# A helical minibinder against a streptococcal tRNA deaminase

The target is tRNA-specific adenosine deaminase from Streptococcus pyogenes serotype M6, and the binder is a 79-residue miniprotein. All structures and binding effects here are computed, not measured.

Target sequence: MPYSLEEQTYFMQEALKEAEKSLQKAEIPIGCVIVKDGEIIGRGHNAREESNQAIMHAEMMAINEANAHEGNWRLLDTTLFVTIEPCVMCSGAIGLARIPHVIYGASNQKFGGADSLYQILTDERLNHRVQVERGLLAADCANIMQTFFRQGRERKKIAKHLIKEQSDPFD

Starting design: QYFDEDREAYFNMGLYYADEVRRKIAANGNNAAADDEFDLAEDAFLAYSDRVRQSGSEADQDGFYAATMYLADLYFEYQ

Structure prediction before any mutation:
Amino acid sequence: MPYSLEEQTYFMQEALKEAEKSLQKAEIPIGCVIVKDGEIIGRGHNAREESNQAIMHAEMMAINEANAHEGNWRLLDTTLFVTIEPCVMCSGAIGLARIPHVIYGASNQKFGGADSLYQILTDERLNHRVQVERGLLAADCANIMQTFFRQGRERKKIAKHLIKEQSDPFD
Amino acid sequence: QYFDEDREAYFNMGLYYADEVRRKIAANGNNAAADDEFDLAEDAFLAYSDRVRQSGSEADQDGFYAATMYLADLYFEYQ
Repeated sequence: MPYSLEEQTYFMQEALKEAEKSLQKAEIPIGCVIVKDGEIIGRGHNAREESNQAIMHAEMMAINEANAHEGNWRLLDTTLFVTIEPCVMCSGAIGLARIPHVIYGASNQKFGGADSLYQILTDERLNHRVQVERGLLAADCANIMQTFFRQGRERKKIAKHLIKEQSDPFD
Repeated sequence: QYFDEDREAYFNMGLYYADEVRRKIAANGNNAAADDEFDLAEDAFLAYSDRVRQSGSEADQDGFYAATMYLADLYFEYQ
């Protein structure tokens, strides 16, 4: 690992700032940054609903940006920081991009491809293996998700009230 | 009892109503048909997550992450 714990914490905080962009758009707040030589070369946030693209995950956006930055489909000597364990799709994409290091925050027990359901990043049958670390700022990464759910609950409660007001003008 | 039965009951209620959301959307072709079931699933998973949120126990931390991800999936399905 080329970065100190302090540097790793900074980069995961930058991934959380990307997650905040999704939160502000009422999307599930997952964020990702890709780092090379101490500099962020790719950023991404979940944008599935905004883009109407099933594959517009934070990792996919960050990988695409980093590829464009490098002018290369290979992302050698990089570290990917993501707030939530990569799903099956993104785990495959990380391997295809030749990213050598991944650090994720909270586990994704429902769809996680790195540790929870599968071990795609470390499967020796594949032609690229990734060093995977987990748990960095995990509580913060899960808490921003909880904020999103509670904001969604509040927005829905407000919307139901407004519909009731229109349906019964004498209240 | 080995467990906080109210706590685990909330998680199981969340699973049940999340499945009802999927079935009702598939049957009716719109998410509004499952509004009540969505609210019940959401409330159940949030109640569970509140009960395990600040535990030092590894099992409770795993439960918190699981409830968070089931909520995320519920939102993906419903929206």

The binder's third helix lays F64, Y65, T68, L71 and Y75 along the target helix spanning A138 to F149, while M69, Y70, D73 and F76 reach target loops. Acidic residues on the binder's second helix pair with target R150, R153, K156 and K160. Each variant is compared with the parent sequence, the best design up to that point.

## A66L/T68G/A72R/F76E

In helix 3, T68 meets target M145 and hydrogen-bonds to Q146, and F76 rests against target I28 and R48. A66 and A72 only graze the target. Computed binding goes down sharply, and no reliable pose emerges. Putting charges beside nonpolar surface and glycine within a helix could both contribute.

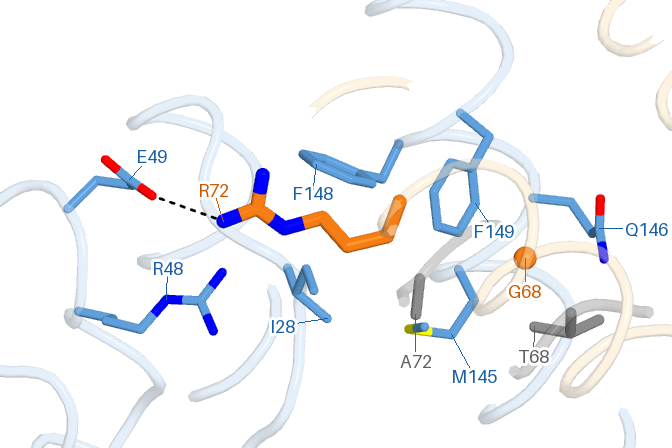
A72R and T68G near target I28, M145, Q146 and F149, with old side chains gray, new ones orange and target residues blue. Here and below, any dashes link polar atoms that lie close in one sampled model; only those that persist from model to model count as bonds in the text.

## L40R/E77A

Neither L40 in helix 2 nor E77 in helix 3 has a lasting target contact. The variant is predicted to bind worse. The new residues also lack steady partners, although nearby salt bridges rearrange and binder D43 loses target R153. The contacts offer no clear explanation.

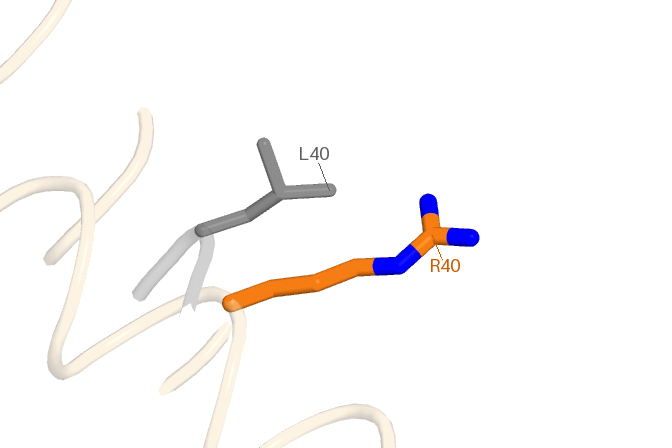
L40R, with no target residue close enough to draw.

## F64L

Binder F64, in helix 3, lies against target A142 and Q146. With leucine there, predicted affinity is far lower, and the binder cannot be placed with confidence. Since leucine is also hydrophobic, the site probably needs the broad face of a ring.

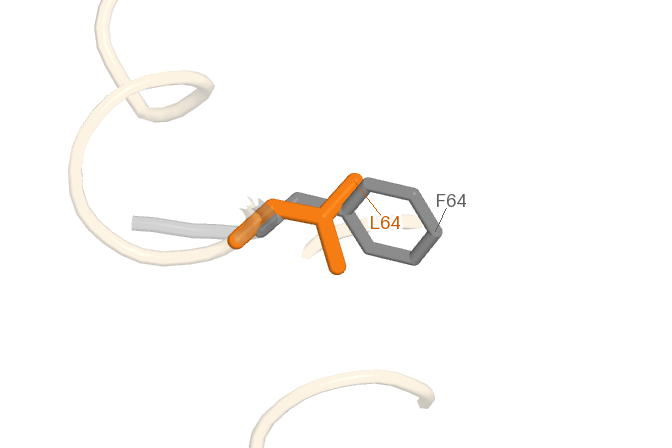
F64L, with the old binder overlaid on the new pose and no target residue near enough to show.

## R22Y/F64W

R22 in helix 1 sits near the like charge of target K110, while binder F64 covers target A142 and Q146. Predicted binding is slightly improved, and this variant becomes the parent sequence. Y22 lies against target K110, and W64 extends the ring's contacts to target N143. Less repulsion, a larger ring or both may account for the gain.

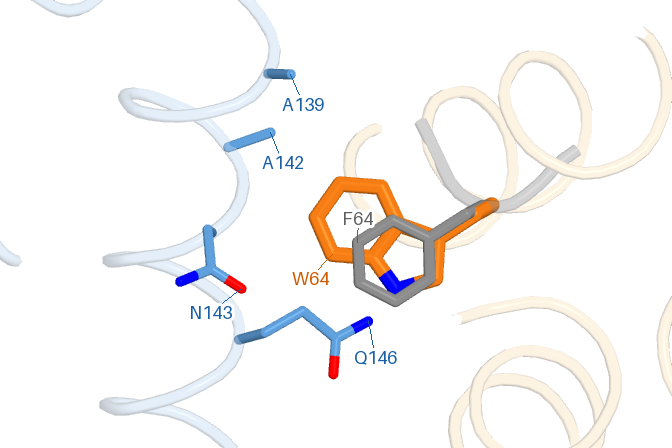
F64W beside target A139, A142, N143 and Q146, with the old binder overlaid on the new pose.

## E42L

E42 in helix 2 leans on target R153. Predicted binding is essentially unchanged, so the parent sequence stays. Leucine touches the same arginine, suggesting that this contact does not depend on charge.

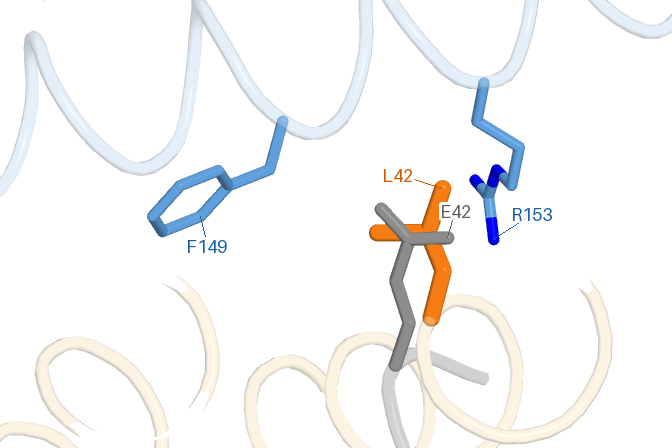
E42L beside target F149 and R153.

## Y2P/D35E/R53Q/Q54D

Binder loop residue R53 hydrogen-bonds to target N143. Y2 and Q54, also in loops, and D35 in helix 2 have no steady partners. Computed binding goes up, and all four substitutions are carried forward. Q53 only brushes target R150, as E35 does target K160. A more negative binder may suit this basic stretch, but no substitution can be credited alone.

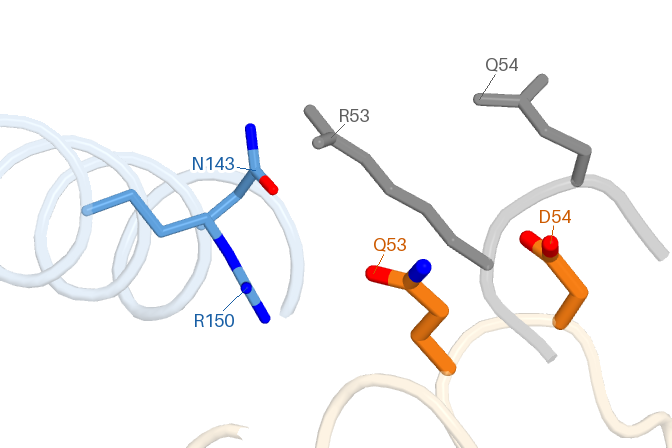
R53Q and Q54D with target N143 and R150.

## F38R/D39Q/A72F/D73L

In helix 2, F38 grazes target K156, and D39 pairs with target K156 and K160. In helix 3, A72 lightly touches target I28, M145 and F149, while D73 pairs with target K110 and meets F111. Predicted affinity is slightly lower. F72 reaches a largely nonpolar patch including target I28, I30 and I84, but Q39 and L73 cannot form salt bridges. Lost charge pairing may offset the added packing.

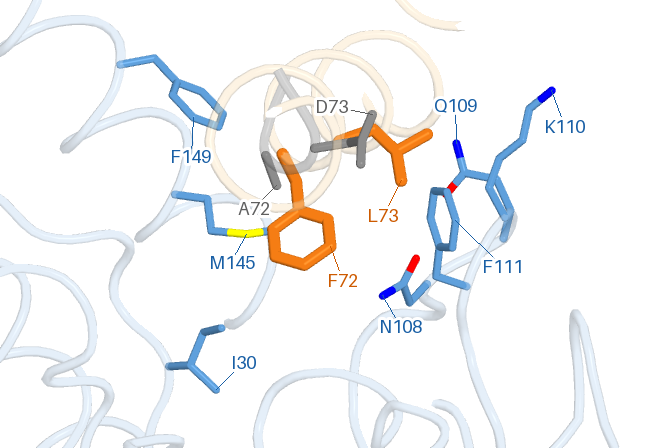
A72F and D73L among target I30, N108, K110, F111 and M145.

## D43Y/T68K

D43 in helix 2 forms a salt bridge with target R153. T68 in helix 3 sits against target A142 and M145 and hydrogen-bonds to Q146. The pair of substitutions is predicted to destabilize the complex severely, leaving no dependable pose. A long, charged lysine probably fits poorly in the threonine's place, though the lost acid may matter too.

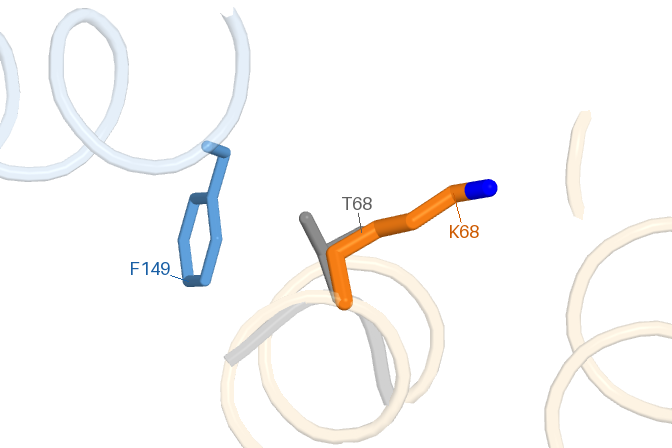
T68K near target F149, with the old binder overlaid on the new pose.

## D50N/L71Y

D50 in helix 2 pairs with target R150, and L71 in helix 3 contacts target F149. Predicted binding is reduced. Both partners remain, but N50 offers a hydrogen bond in place of a salt bridge, and Y71 brings bulk and a hydroxyl to a nonpolar contact. Either could be the cost.

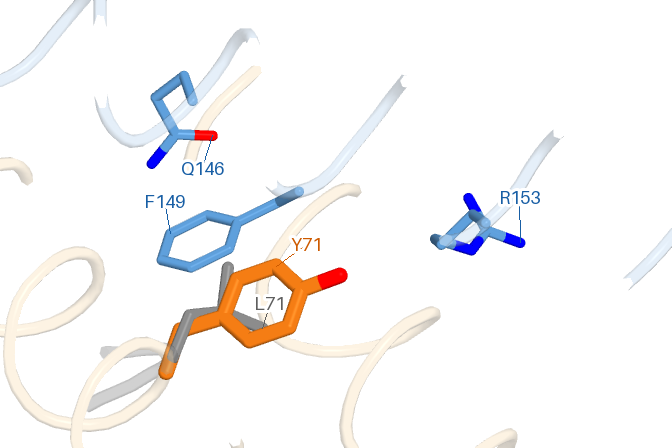
L71Y with target Q146, F149 and R153.

## Y70V/Y75E/F76Q/E77Y

Along helix 3, Y70 touches target K110, Y75 and F76 together cover target I28, I30, F148 and F149, and E77 skims target F111. This variant is predicted to bind far worse. V70 loses contact, E75 lies against the hydrophobic residues, Q76 shifts to target N108 and F111, and Y77 also meets F111. Trading rings for polar groups on an oily surface is a likely cause.

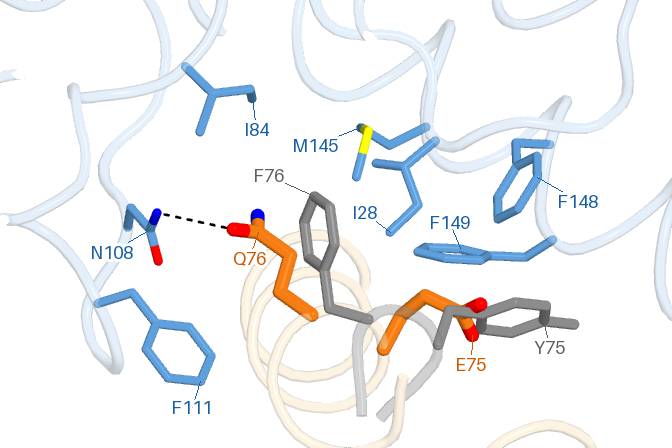
Y75E and F76Q among target I28, N108, F111, F148 and F149.

## E42L in the current parent sequence

Binder E42 now forms a salt bridge with target K156 besides touching R153. With leucine, computed binding stays about level, and the substitution is not kept. L42 retains target R153 while binder E35 takes up target K156, which may compensate for the lost pair.

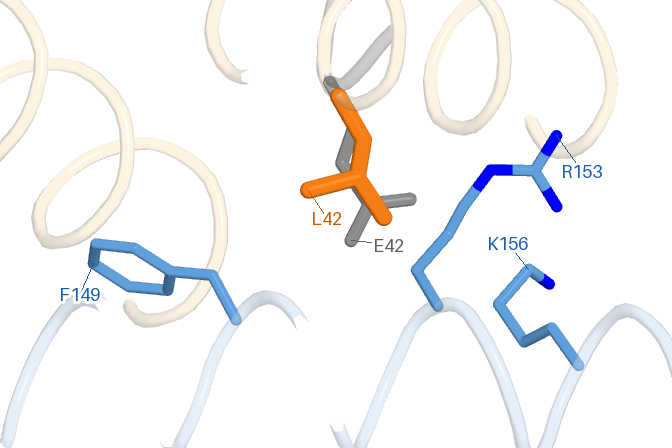
E42L with target F149, R153 and K156.

## W64H

Binder W64 spans target A142, N143 and Q146. Predicted affinity is lower with histidine, which keeps only Q146. Taken with the leucine result, this suggests that the position needs a ring that is both large and mostly nonpolar.

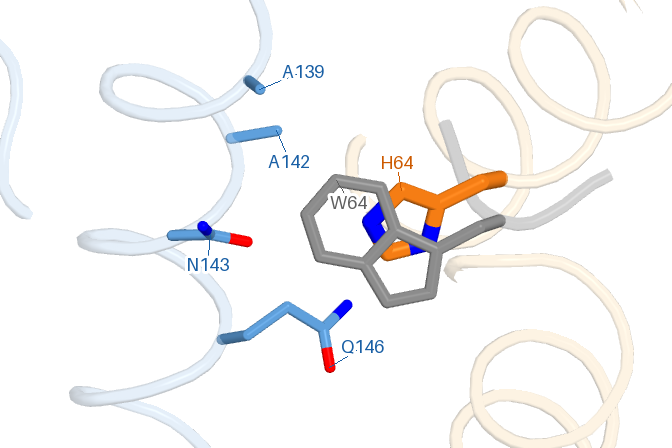
W64H beside target A139, A142, N143 and Q146.

## D73S

D73 in helix 3 lies against target loop residues K110 and F111, forming a salt bridge with the lysine. Computed binding goes up slightly, and S73 enters the parent sequence. Serine keeps both neighbors and hydrogen-bonds to target N108, while binder Y22 settles against target K110 and F111. A small polar group may fit this loop well enough to outweigh the lost charge.

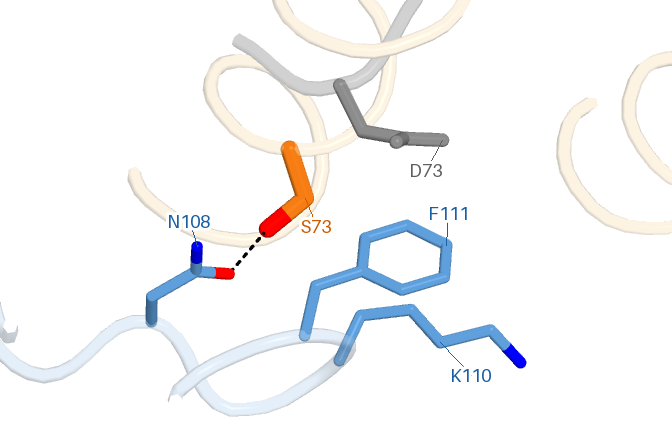
D73S beside target N108, K110 and F111.

## D19E/Y22W/A72F/Y75Q

In helix 1, D19 pairs with target K110, and Y22 touches target K110 and F111. In helix 3, A72 meets target M145, and Y75 covers target F148 and F149. Predicted binding is greatly reduced. E19 loses the salt bridge, W22 keeps only the lysine, and Q75 puts an amide against the target's phenylalanines. F72 makes the same contacts as in the earlier, milder loss, so the other substitutions seem likelier causes.

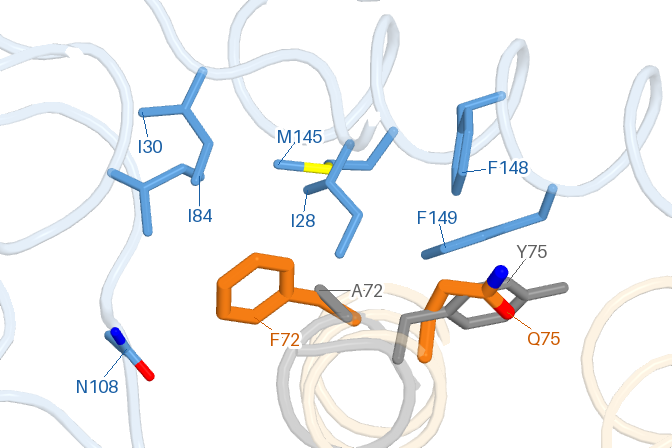
A72F and Y75Q among target I28, I30, I84, M145, F148 and F149.

## W64S/M69S/A72I/F76Y

In helix 3, W64 covers target A142, N143 and Q146, and M69 contacts target I84, A106 and A142. A72 meets target M145, and F76 rests on target I28 and I30. Computed binding goes down steeply. S64 has no lasting contact, S69 turns to the backbone of target S107 and Q109, and Y76 keeps only target I30. I72 adds target I84 and N108, apparently too little to replace the lost nonpolar packing.

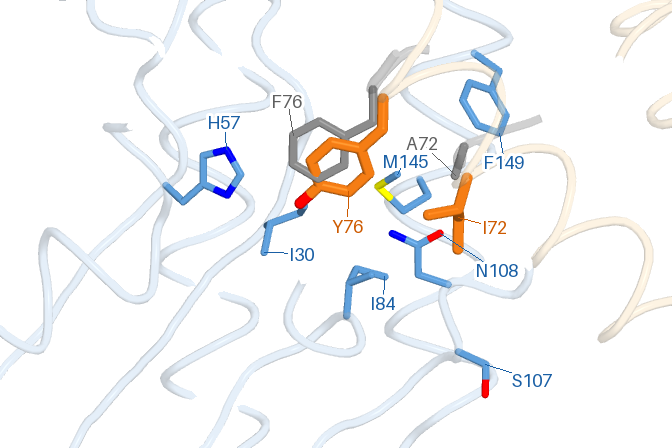
F76Y and A72I among target I30, I84, N108, M145 and F149.

## The final design: Y2P/R22Y/D35E/R53Q/Q54D/F64W/D73S

The best design is the parent sequence that emerges from D73S. It is predicted to bind far better than the starting design, with moderate confidence in the modelled interface.

Final sequence: QPFDEDREAYFNMGLYYADEVYRKIAANGNNAAAEDEFDLAEDAFLAYSDRVQDSGSEADQDGWYAATMYLASLYFEYQ

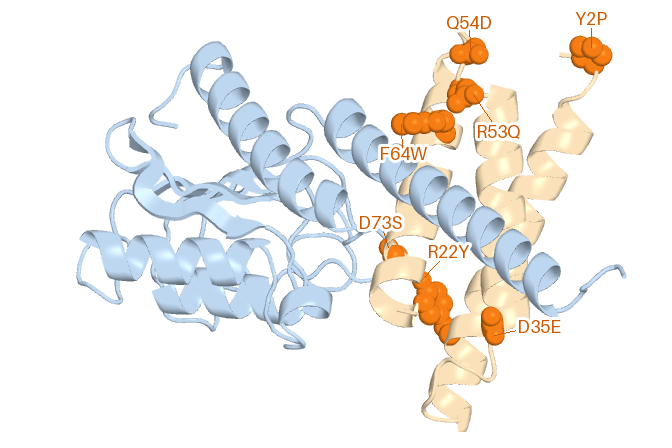
The final complex, with the target pale blue, the binder pale orange and side chains that differ from the start as orange spheres.

## What this target wants from a binder

The predictions favor a largely hydrophobic face on helix 3. The clearest evidence is for a large aromatic residue at binder position 64, against target A142 and Q146. Combined substitutions also support keeping T68 beside target Q146, M69 on target I84, L71 and Y75 on target F149, and F76 on target I28 and I30. Enlarging A72 brings no net predicted gain in the combinations tried.

At the target's N108 to F111 loop, the predictions lean toward a small polar residue at binder position 73, with D19 and Y22 alongside. Opposite the target's basic stretch, they favor an acidic helix 2 that retains D39, D43 and D50, although position 42 tolerates leucine. They disfavor smaller side chains at position 64, as well as variants that put glycine or lysine at 68 or replace the rings at 75 and 76 with glutamate or glutamine.